User: The target is a DUF6888 domain-containing protein from Nostocales, possibly just one domain of it: MEPTVEQLKELFRLSYLLTKIFLPIYLVRIDERTDDLVILAGNEIEITVDKEGRVGYDQTEFQNNE

The starting binder is a nanobody, numbered sequentially along its chain: QVQLVESGGGLVQAGGSLRLSCVVSGSIGSHLFFGWYRQAPGKQRELVAAITSSGYTGYVDSVKGRFTISKDNAKKTVYLQMNSLKPEDTADYFCNLESFVNPGDNVWGQGTQVTVSS

The predicted pose of the binder on its target:
């Protein structure tokens, strides 16, 4: 169970961004059920990266339904 | 086509306060966090404070307890309340939006100057 090159590139980018804004990283792992890279950071932030490097975190900064 | 416009800078005496505003226009999809950066003459731009969509805030040590980042979702505005200002806080202040989701999404405002006189 090895991360893909695209997952590794995103791990570096995301780790840089998270630590730049003073967000501690608590966990980095591969989810064996999905093969997603999972990063837990800050208070209740969960980021996923699929095998193609697509990042999941499905919140918008402002409510965009206005 | 997200745009960020800062305002609220000016000249203030040491110990004073200013509130910077960053008005966001356009569509905000998967942008995950805002930051206030500052750049003093001859120095590299540095992150001062950040706020995520979940409400986490982070600060560089030199401003902890003095500066507060906040947001108003209804007004699409991010604020930096700066209290107990010091001459070393003198800089151009920039609002920034970055995305965890979309690599390369990185939007900057034009900046607003803060000058703190002793």
């Amino acid at each position: 169970m090895e991360p893909t090159v695209e997952q590794l590139k995103e791990l570096f980018r995301l780790s840089y961004l998270l630590t730049k804004i003073f967000l501690p990283i608590y966990l980095v792992r591969i989810d064996e059920r999905t093969d997603d890279l999972v990063i837990l950071a800050g208070n209740e932030i969960e980021i996923t990266v699929d095998k193609e490097g697509r990042v999941g975190y499905d919140q918008t900064e402002f409510q965009n339904n206005e | 086509q997200v745009q960020l416009v800062e305002s609220g800078g000016g000249l203030v005496q040491a110990g004073g306060s200013l509130r910077l505003s960053c008005v966001v226009s356009g569509s905000i999809g998967s942008h995950l966090f805002f930051g206030w950066y500052r750049q003093a003459p001859g120095k590299q731009r540095e992150l001062v404070a950040a706020i995520t969509s979940s409400g986490y805030t982070g600060y560089v040590d030199s401003v902890k307890g003095r500066f507060t980042i906040s947001k108003d979702n209804a007004k699409k505005t991010v604020y930096l309340q700066m209290n107990s200002l010091k001459p070393e806080d003198t800089a151009d202040y920039f609002c920034n939006l970055e995305s965890f989701v979309n690599p390369g999404d990185n939007v900057w405002g034009q900046g607003t100057q803060v000058t703190v006189s002793s």

What is the site like?

Model: It combines a helical face carrying the target's Arg13, Leu14, Leu17, Leu18, Lys20 and Ile21, loop residues Phe22, Leu23 and Asn43, and strand residues including Ile45, Ile47, Val55, Tyr57 and Gln59. All structures and binding effects here are computed from modelled interfaces, not measured. Each mutant is compared with the reference, the best design so far.

User: What does leucine in place of the binder's Gly104 do?

Model: This CDR3 glycine has no steady target contact, and predicted affinity is essentially unchanged. Leucine finds no partner either, while framework Leu47 loses the target's Lys20. The reference stays.

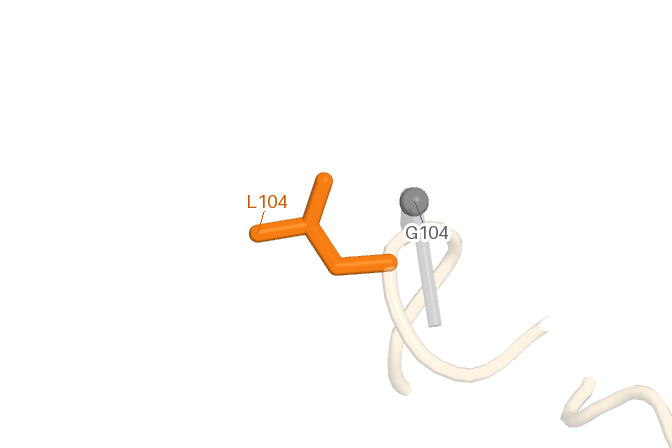
Leucine in place of Gly104, with no target residue near enough to draw; close-ups show old side chains gray, new ones orange and target residues blue. Here and below, any dashes link polar atoms that lie close in one sampled model; the text goes by what most predictions agree on, which may be fewer bonds.

User: And tyrosine in place of Phe100, with valine in place of Pro103?

Model: In CDR3, Phe100 packs against the target's Leu14, Leu18 and Ile47, and its backbone hydrogen-bonds to Arg13, which Pro103 also touches. The predicted loss is large, with no reliable pose. Burying a hydroxyl or loosening the loop could each be responsible.

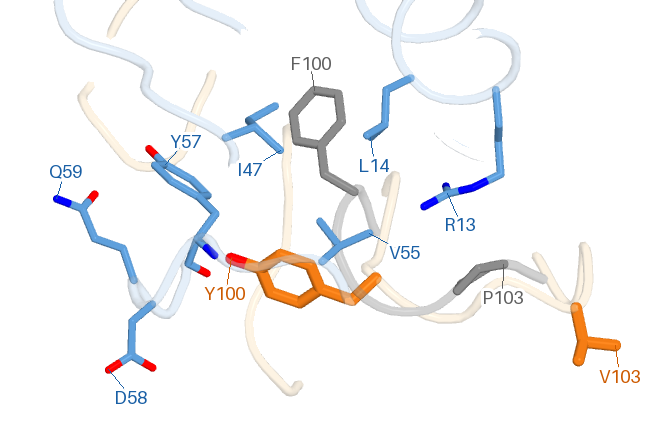
Tyrosine in place of Phe100 and valine in place of Pro103, overlaid on the reference pose near target Arg13, Leu14 and Ile47.

User: Alanine in place of Ser53, plus glutamine in place of Gly58?

Model: In CDR2, Ser53 hydrogen-bonds to the target's Tyr57, Gln59 and Glu61, while Gly58 grazes Ile21 and Phe22. The modelled interaction gets weaker, and the binder's placement becomes uncertain. Losing the hydroxyl or crowding position 58 might explain it.

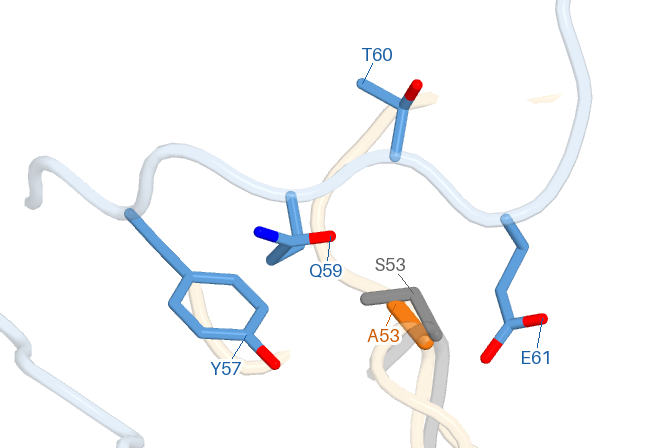
Alanine in place of Ser53, beside target Tyr57, Gln59 and Glu61.

User: What about aspartate in place of Leu32?

Model: This CDR1 leucine only brushes the target's Tyr57 and Glu61. Predicted affinity is higher, and this mutant becomes the reference. Aspartate makes no steady contact, and framework Asn73 leaves the target's Phe62, so the contacts don't explain the gain.

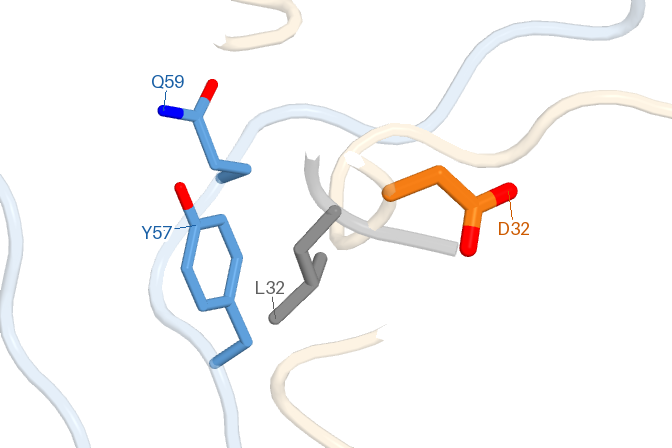
Aspartate in place of Leu32, near target Tyr57 and Gln59.

User: Isoleucine in place of Thr52, together with leucine in place of Gly104?

Model: Thr52, in CDR2, lightly touches the target's Ile21 and Leu23; Gly104 has no steady partner. The predicted effect is negative. The pose shifts: Ile52 meets the target's Leu17 and Ile21, while Leu104 stays free. Asp32 gains a salt bridge to the target's Arg13, but Phe33 loses Leu17 and His31 loses Tyr57. The rearrangement seems to cost more than it brings.

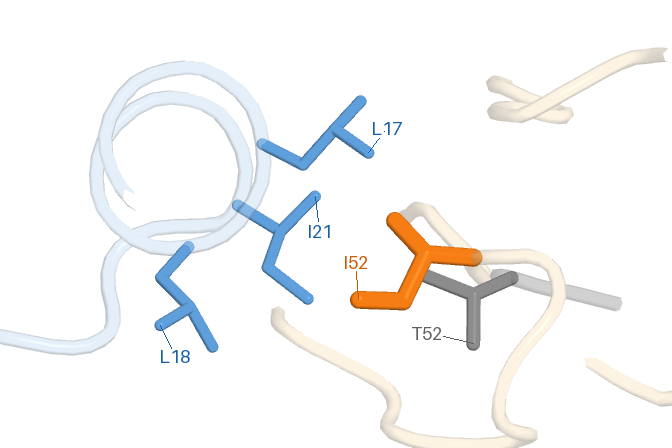
Isoleucine in place of Thr52 near target Leu17, Leu18 and Ile21, with the old binder overlaid on the new pose.

User: And isoleucine in place of Thr52 alone?

Model: With only that light contact to the target's Ile21 and Leu23 at stake, the modelled interaction gets much weaker. The binder docks differently, with Ile52 again on Leu17 and Ile21. In this background, isoleucine appears to favor a poorer arrangement.

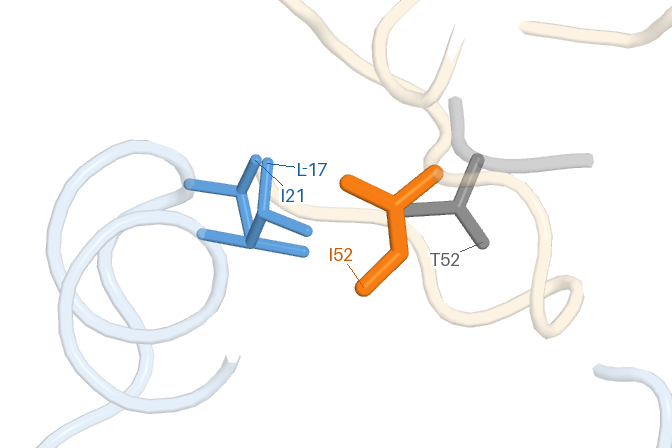
Isoleucine in place of Thr52 beside target Leu17 and Ile21, with the old binder overlaid on the new pose.

User: Valine in place of Ile28?

Model: In the reference, this CDR1 residue has no lasting target contact. The predicted effect is neutral. Valine has none either, so the trimmed carbon probably matters little. The swap is not kept.

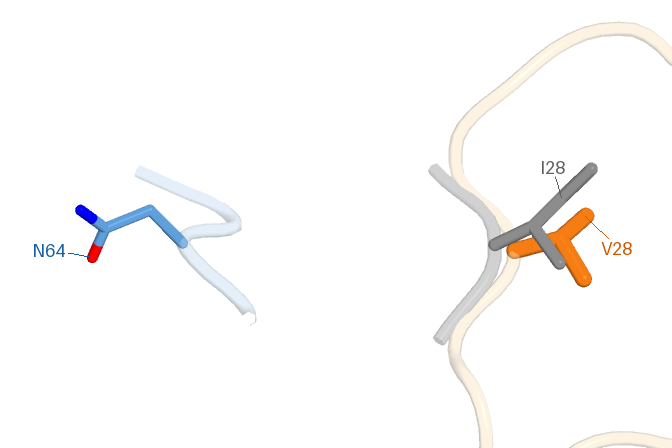
Valine in place of Ile28, near target Asn64.

User: Tryptophan in place of Phe100?

Model: Phe100 now nestles among the target's Leu14, Leu17, Leu18, Ile47 and Tyr57, with its backbone bonded to Arg13. The swap is predicted to diminish binding sharply, and no dependable pose emerges. Taken with the tyrosine mutant, this suggests a pocket with little tolerance for extra bulk or polarity.

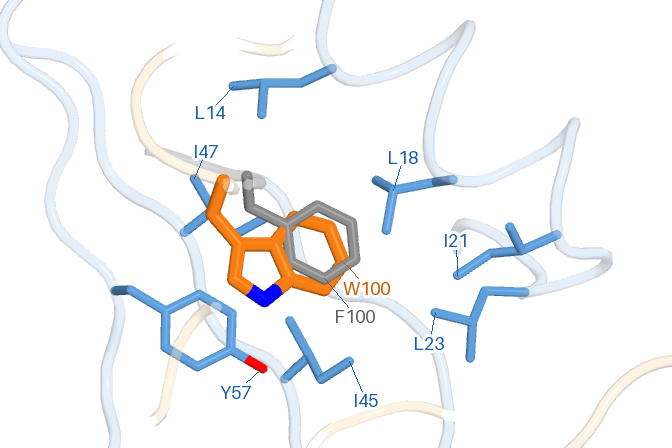
Tryptophan in place of Phe100, overlaid on the reference pose among target Leu14, Leu18, Ile47 and Tyr57.

User: Methionine in place of Val101?

Model: This CDR3 valine rests against the target's Val55. Predicted affinity is far lower, and the model cannot place the binder with confidence. A compact, branched side chain may support the loop beside Phe100 better than a long, flexible one.

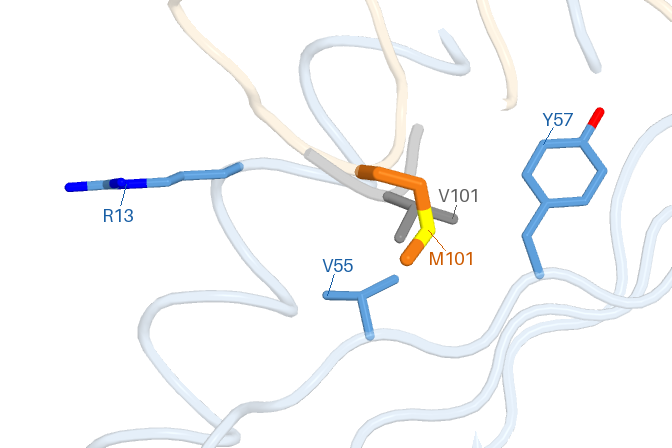
Methionine in place of Val101, near target Arg13, Val55 and Tyr57.

User: Isoleucine in place of Thr52, with alanine in place of Ser53?

Model: Thr52 skims the target's Ile21 and Leu23, and Ser53 by now has no steady contact. The result is a predicted loss. Ala53 gains no partner, and Ile52 lands on Leu17 and Ile21 in a shifted pose. Framework Tyr37 loses its hydrogen bond to the target's Lys20, and Leu47 leaves Ile21, which probably outweighs the new packing.

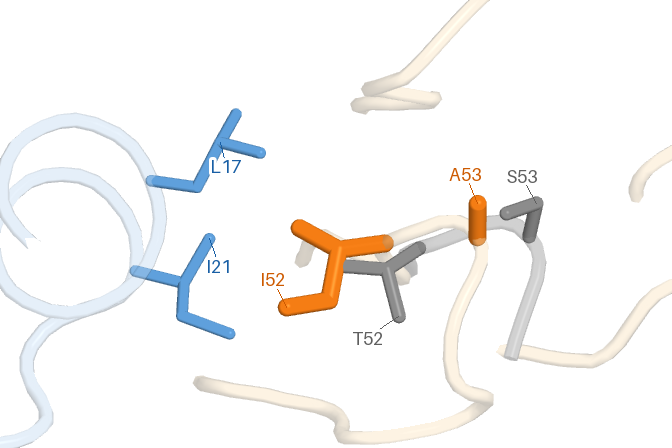
Isoleucine in place of Thr52 and alanine in place of Ser53 near target Leu17 and Ile21, with the old binder overlaid on the new pose.

User: Serine in place of Gly29, with isoleucine in place of Thr52?

Model: Gly29, in CDR1, has no steady partner, and Thr52 just reaches the target's Ile21 and Leu23. This pair is predicted to boost binding, and both swaps enter the reference. Ile52 here packs against the target's hydrophobic Leu23 and Ile45. Ser99 gains a backbone hydrogen bond to Arg13, though Tyr56 loses its packing on Phe22. Ser29 makes no steady contact, but since isoleucine alone fares poorly, serine may restrain CDR1 and help preserve the pose.

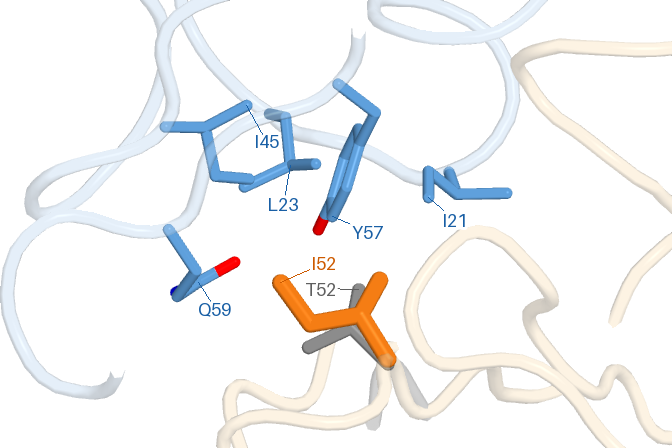
Isoleucine in place of Thr52, among target Ile21, Leu23 and Ile45.

User: Tyrosine in place of His31?

Model: This CDR1 histidine leans on the target's Tyr57. Predicted affinity is lower. The binder adopts another pose, where Tyr31 has no steady contact; perhaps the larger ring cannot fit where histidine does.

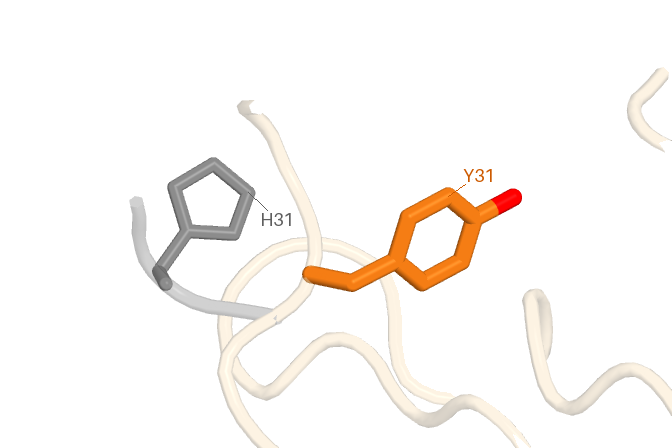
Tyrosine in place of His31, with the old binder overlaid on the new pose and no target residue near enough to draw.

User: Glutamine in place of Phe33?

Model: Phe33, also in CDR1, covers the target's Leu17 and Ile21. The predicted effect is strongly negative, leaving no trustworthy pose. A polar amide is probably a poor cover for this hydrophobic stretch of helix.

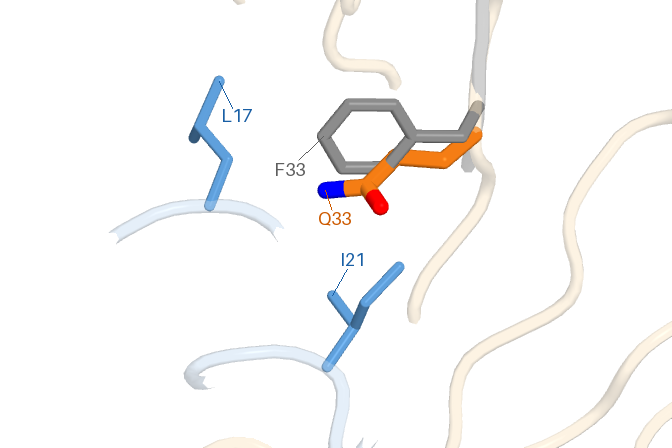
Glutamine in place of Phe33, beside target Leu17 and Ile21.

User: Threonine in place of Ser30, plus lysine in place of Ser54?

Model: Ser30 grazes the target's Tyr57, while Ser54, in CDR2, hydrogen-bonds to Gln59. The modelled interaction gets weaker. Thr30 brushes the target's Glu61, Lys54 lies against Ile45, and Tyr56 gains a bond to Ile21's backbone. Losing the Gln59 bond is a plausible cause, though neither swap is isolated.

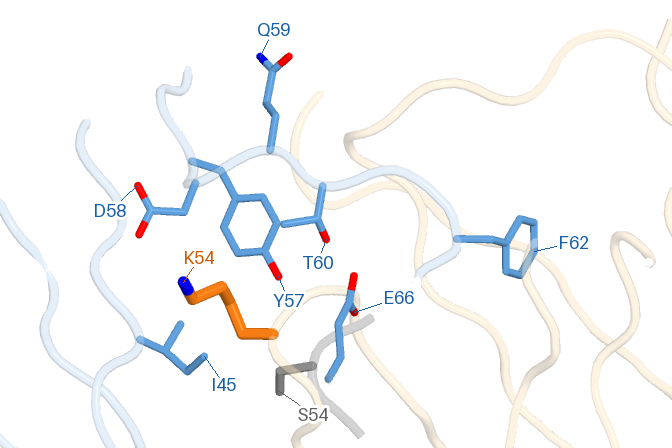
Lysine in place of Ser54, near target Ile45, Tyr57 and Gln59.

User: Leucine in place of Asp105?

Model: This CDR3 aspartate has no consistent target contact. The swap brings a predicted gain and joins the reference. Leucine has no steady partner either, so the effect is probably indirect. Tyr56 gains a hydrogen bond to the target's Ile21 backbone and packs against Asn43, while Ile52 leaves Ile45 and Val101 leaves Val55.

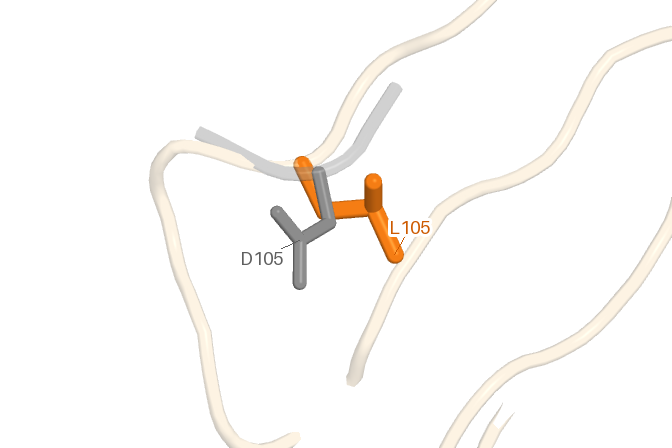
Leucine in place of Asp105, with no target residue near enough to draw.

User: Tryptophan in place of Phe33, with valine in place of Tyr56?

Model: Phe33 sits on the target's Leu17 and Ile21. Tyr56, in CDR2, hydrogen-bonds to the backbone of Ile21 and Phe22 and packs against Leu23 and Asn43. Predicted affinity is much lower. Trp33 keeps only Ile21, and Val56, short and lacking a hydroxyl, makes only glancing contacts. Ser99 also loses the target's Arg13, and Phe100 loses Ile47. Either swap could be responsible.

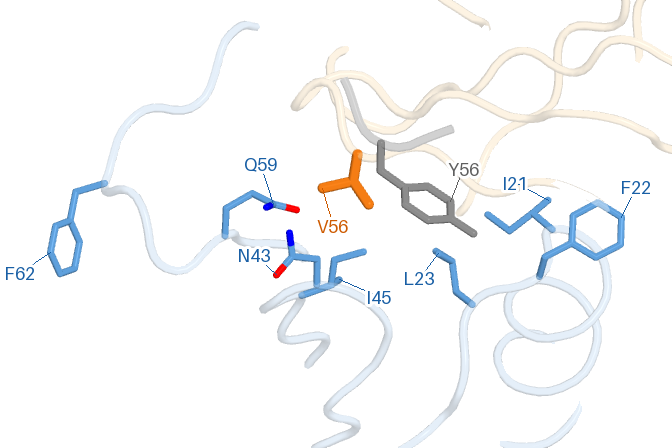
Valine in place of Tyr56, near target Ile21, Phe22, Leu23 and Asn43.

User: Which design comes out best overall?

Model: The one carrying Ser29, Asp32, Ile52 and Leu105, with a confidently modelled interface and predicted affinity far higher than at the start: QVQLVESGGGLVQAGGSLRLSCVVSGSISSHDFFGWYRQAPGKQRELVAAIISSGYTGYVDSVKGRFTISKDNAKKTVYLQMNSLKPEDTADYFCNLESFVNPGLNVWGQGTQVTVSS

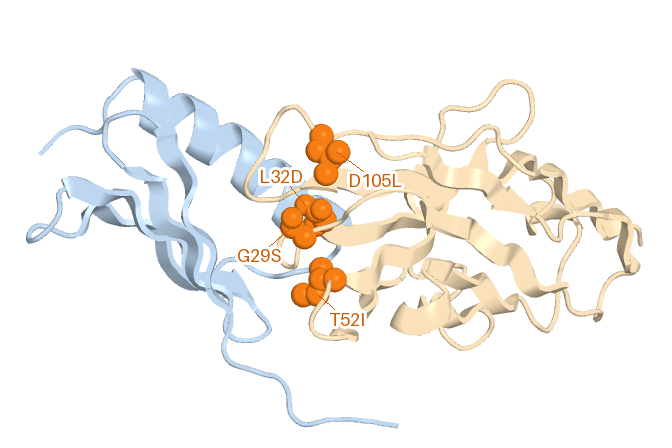
The final complex, with the target pale blue, the binder pale orange and side chains that differ from the start as orange spheres.

User: So what does this target want?

Model: The predictions favor phenylalanine at binder position 100, against the target's Leu14, Leu18, Ile47 and Tyr57, and at 33, over Leu17 and Ile21. They favor keeping tyrosine at 56 to reach the target's loop backbone, histidine at 31 against Tyr57, serine at 54 for Gln59 and valine at 101.

In the best model, the target's Lys20 takes a salt bridge from Glu98 and a hydrogen bond from Tyr37, while its Arg13 meets Pro103 and the backbone of Ser99 and Phe100. The binder's Leu47 and Ala50 add nonpolar packing on the target's Ile21.

Away from the main contacts, the predictions favor Asp32 and Leu105. They disfavor larger rings at 31 or 100, glutamine at 33, methionine at 101, and isoleucine at 52 unless Ser29 accompanies it.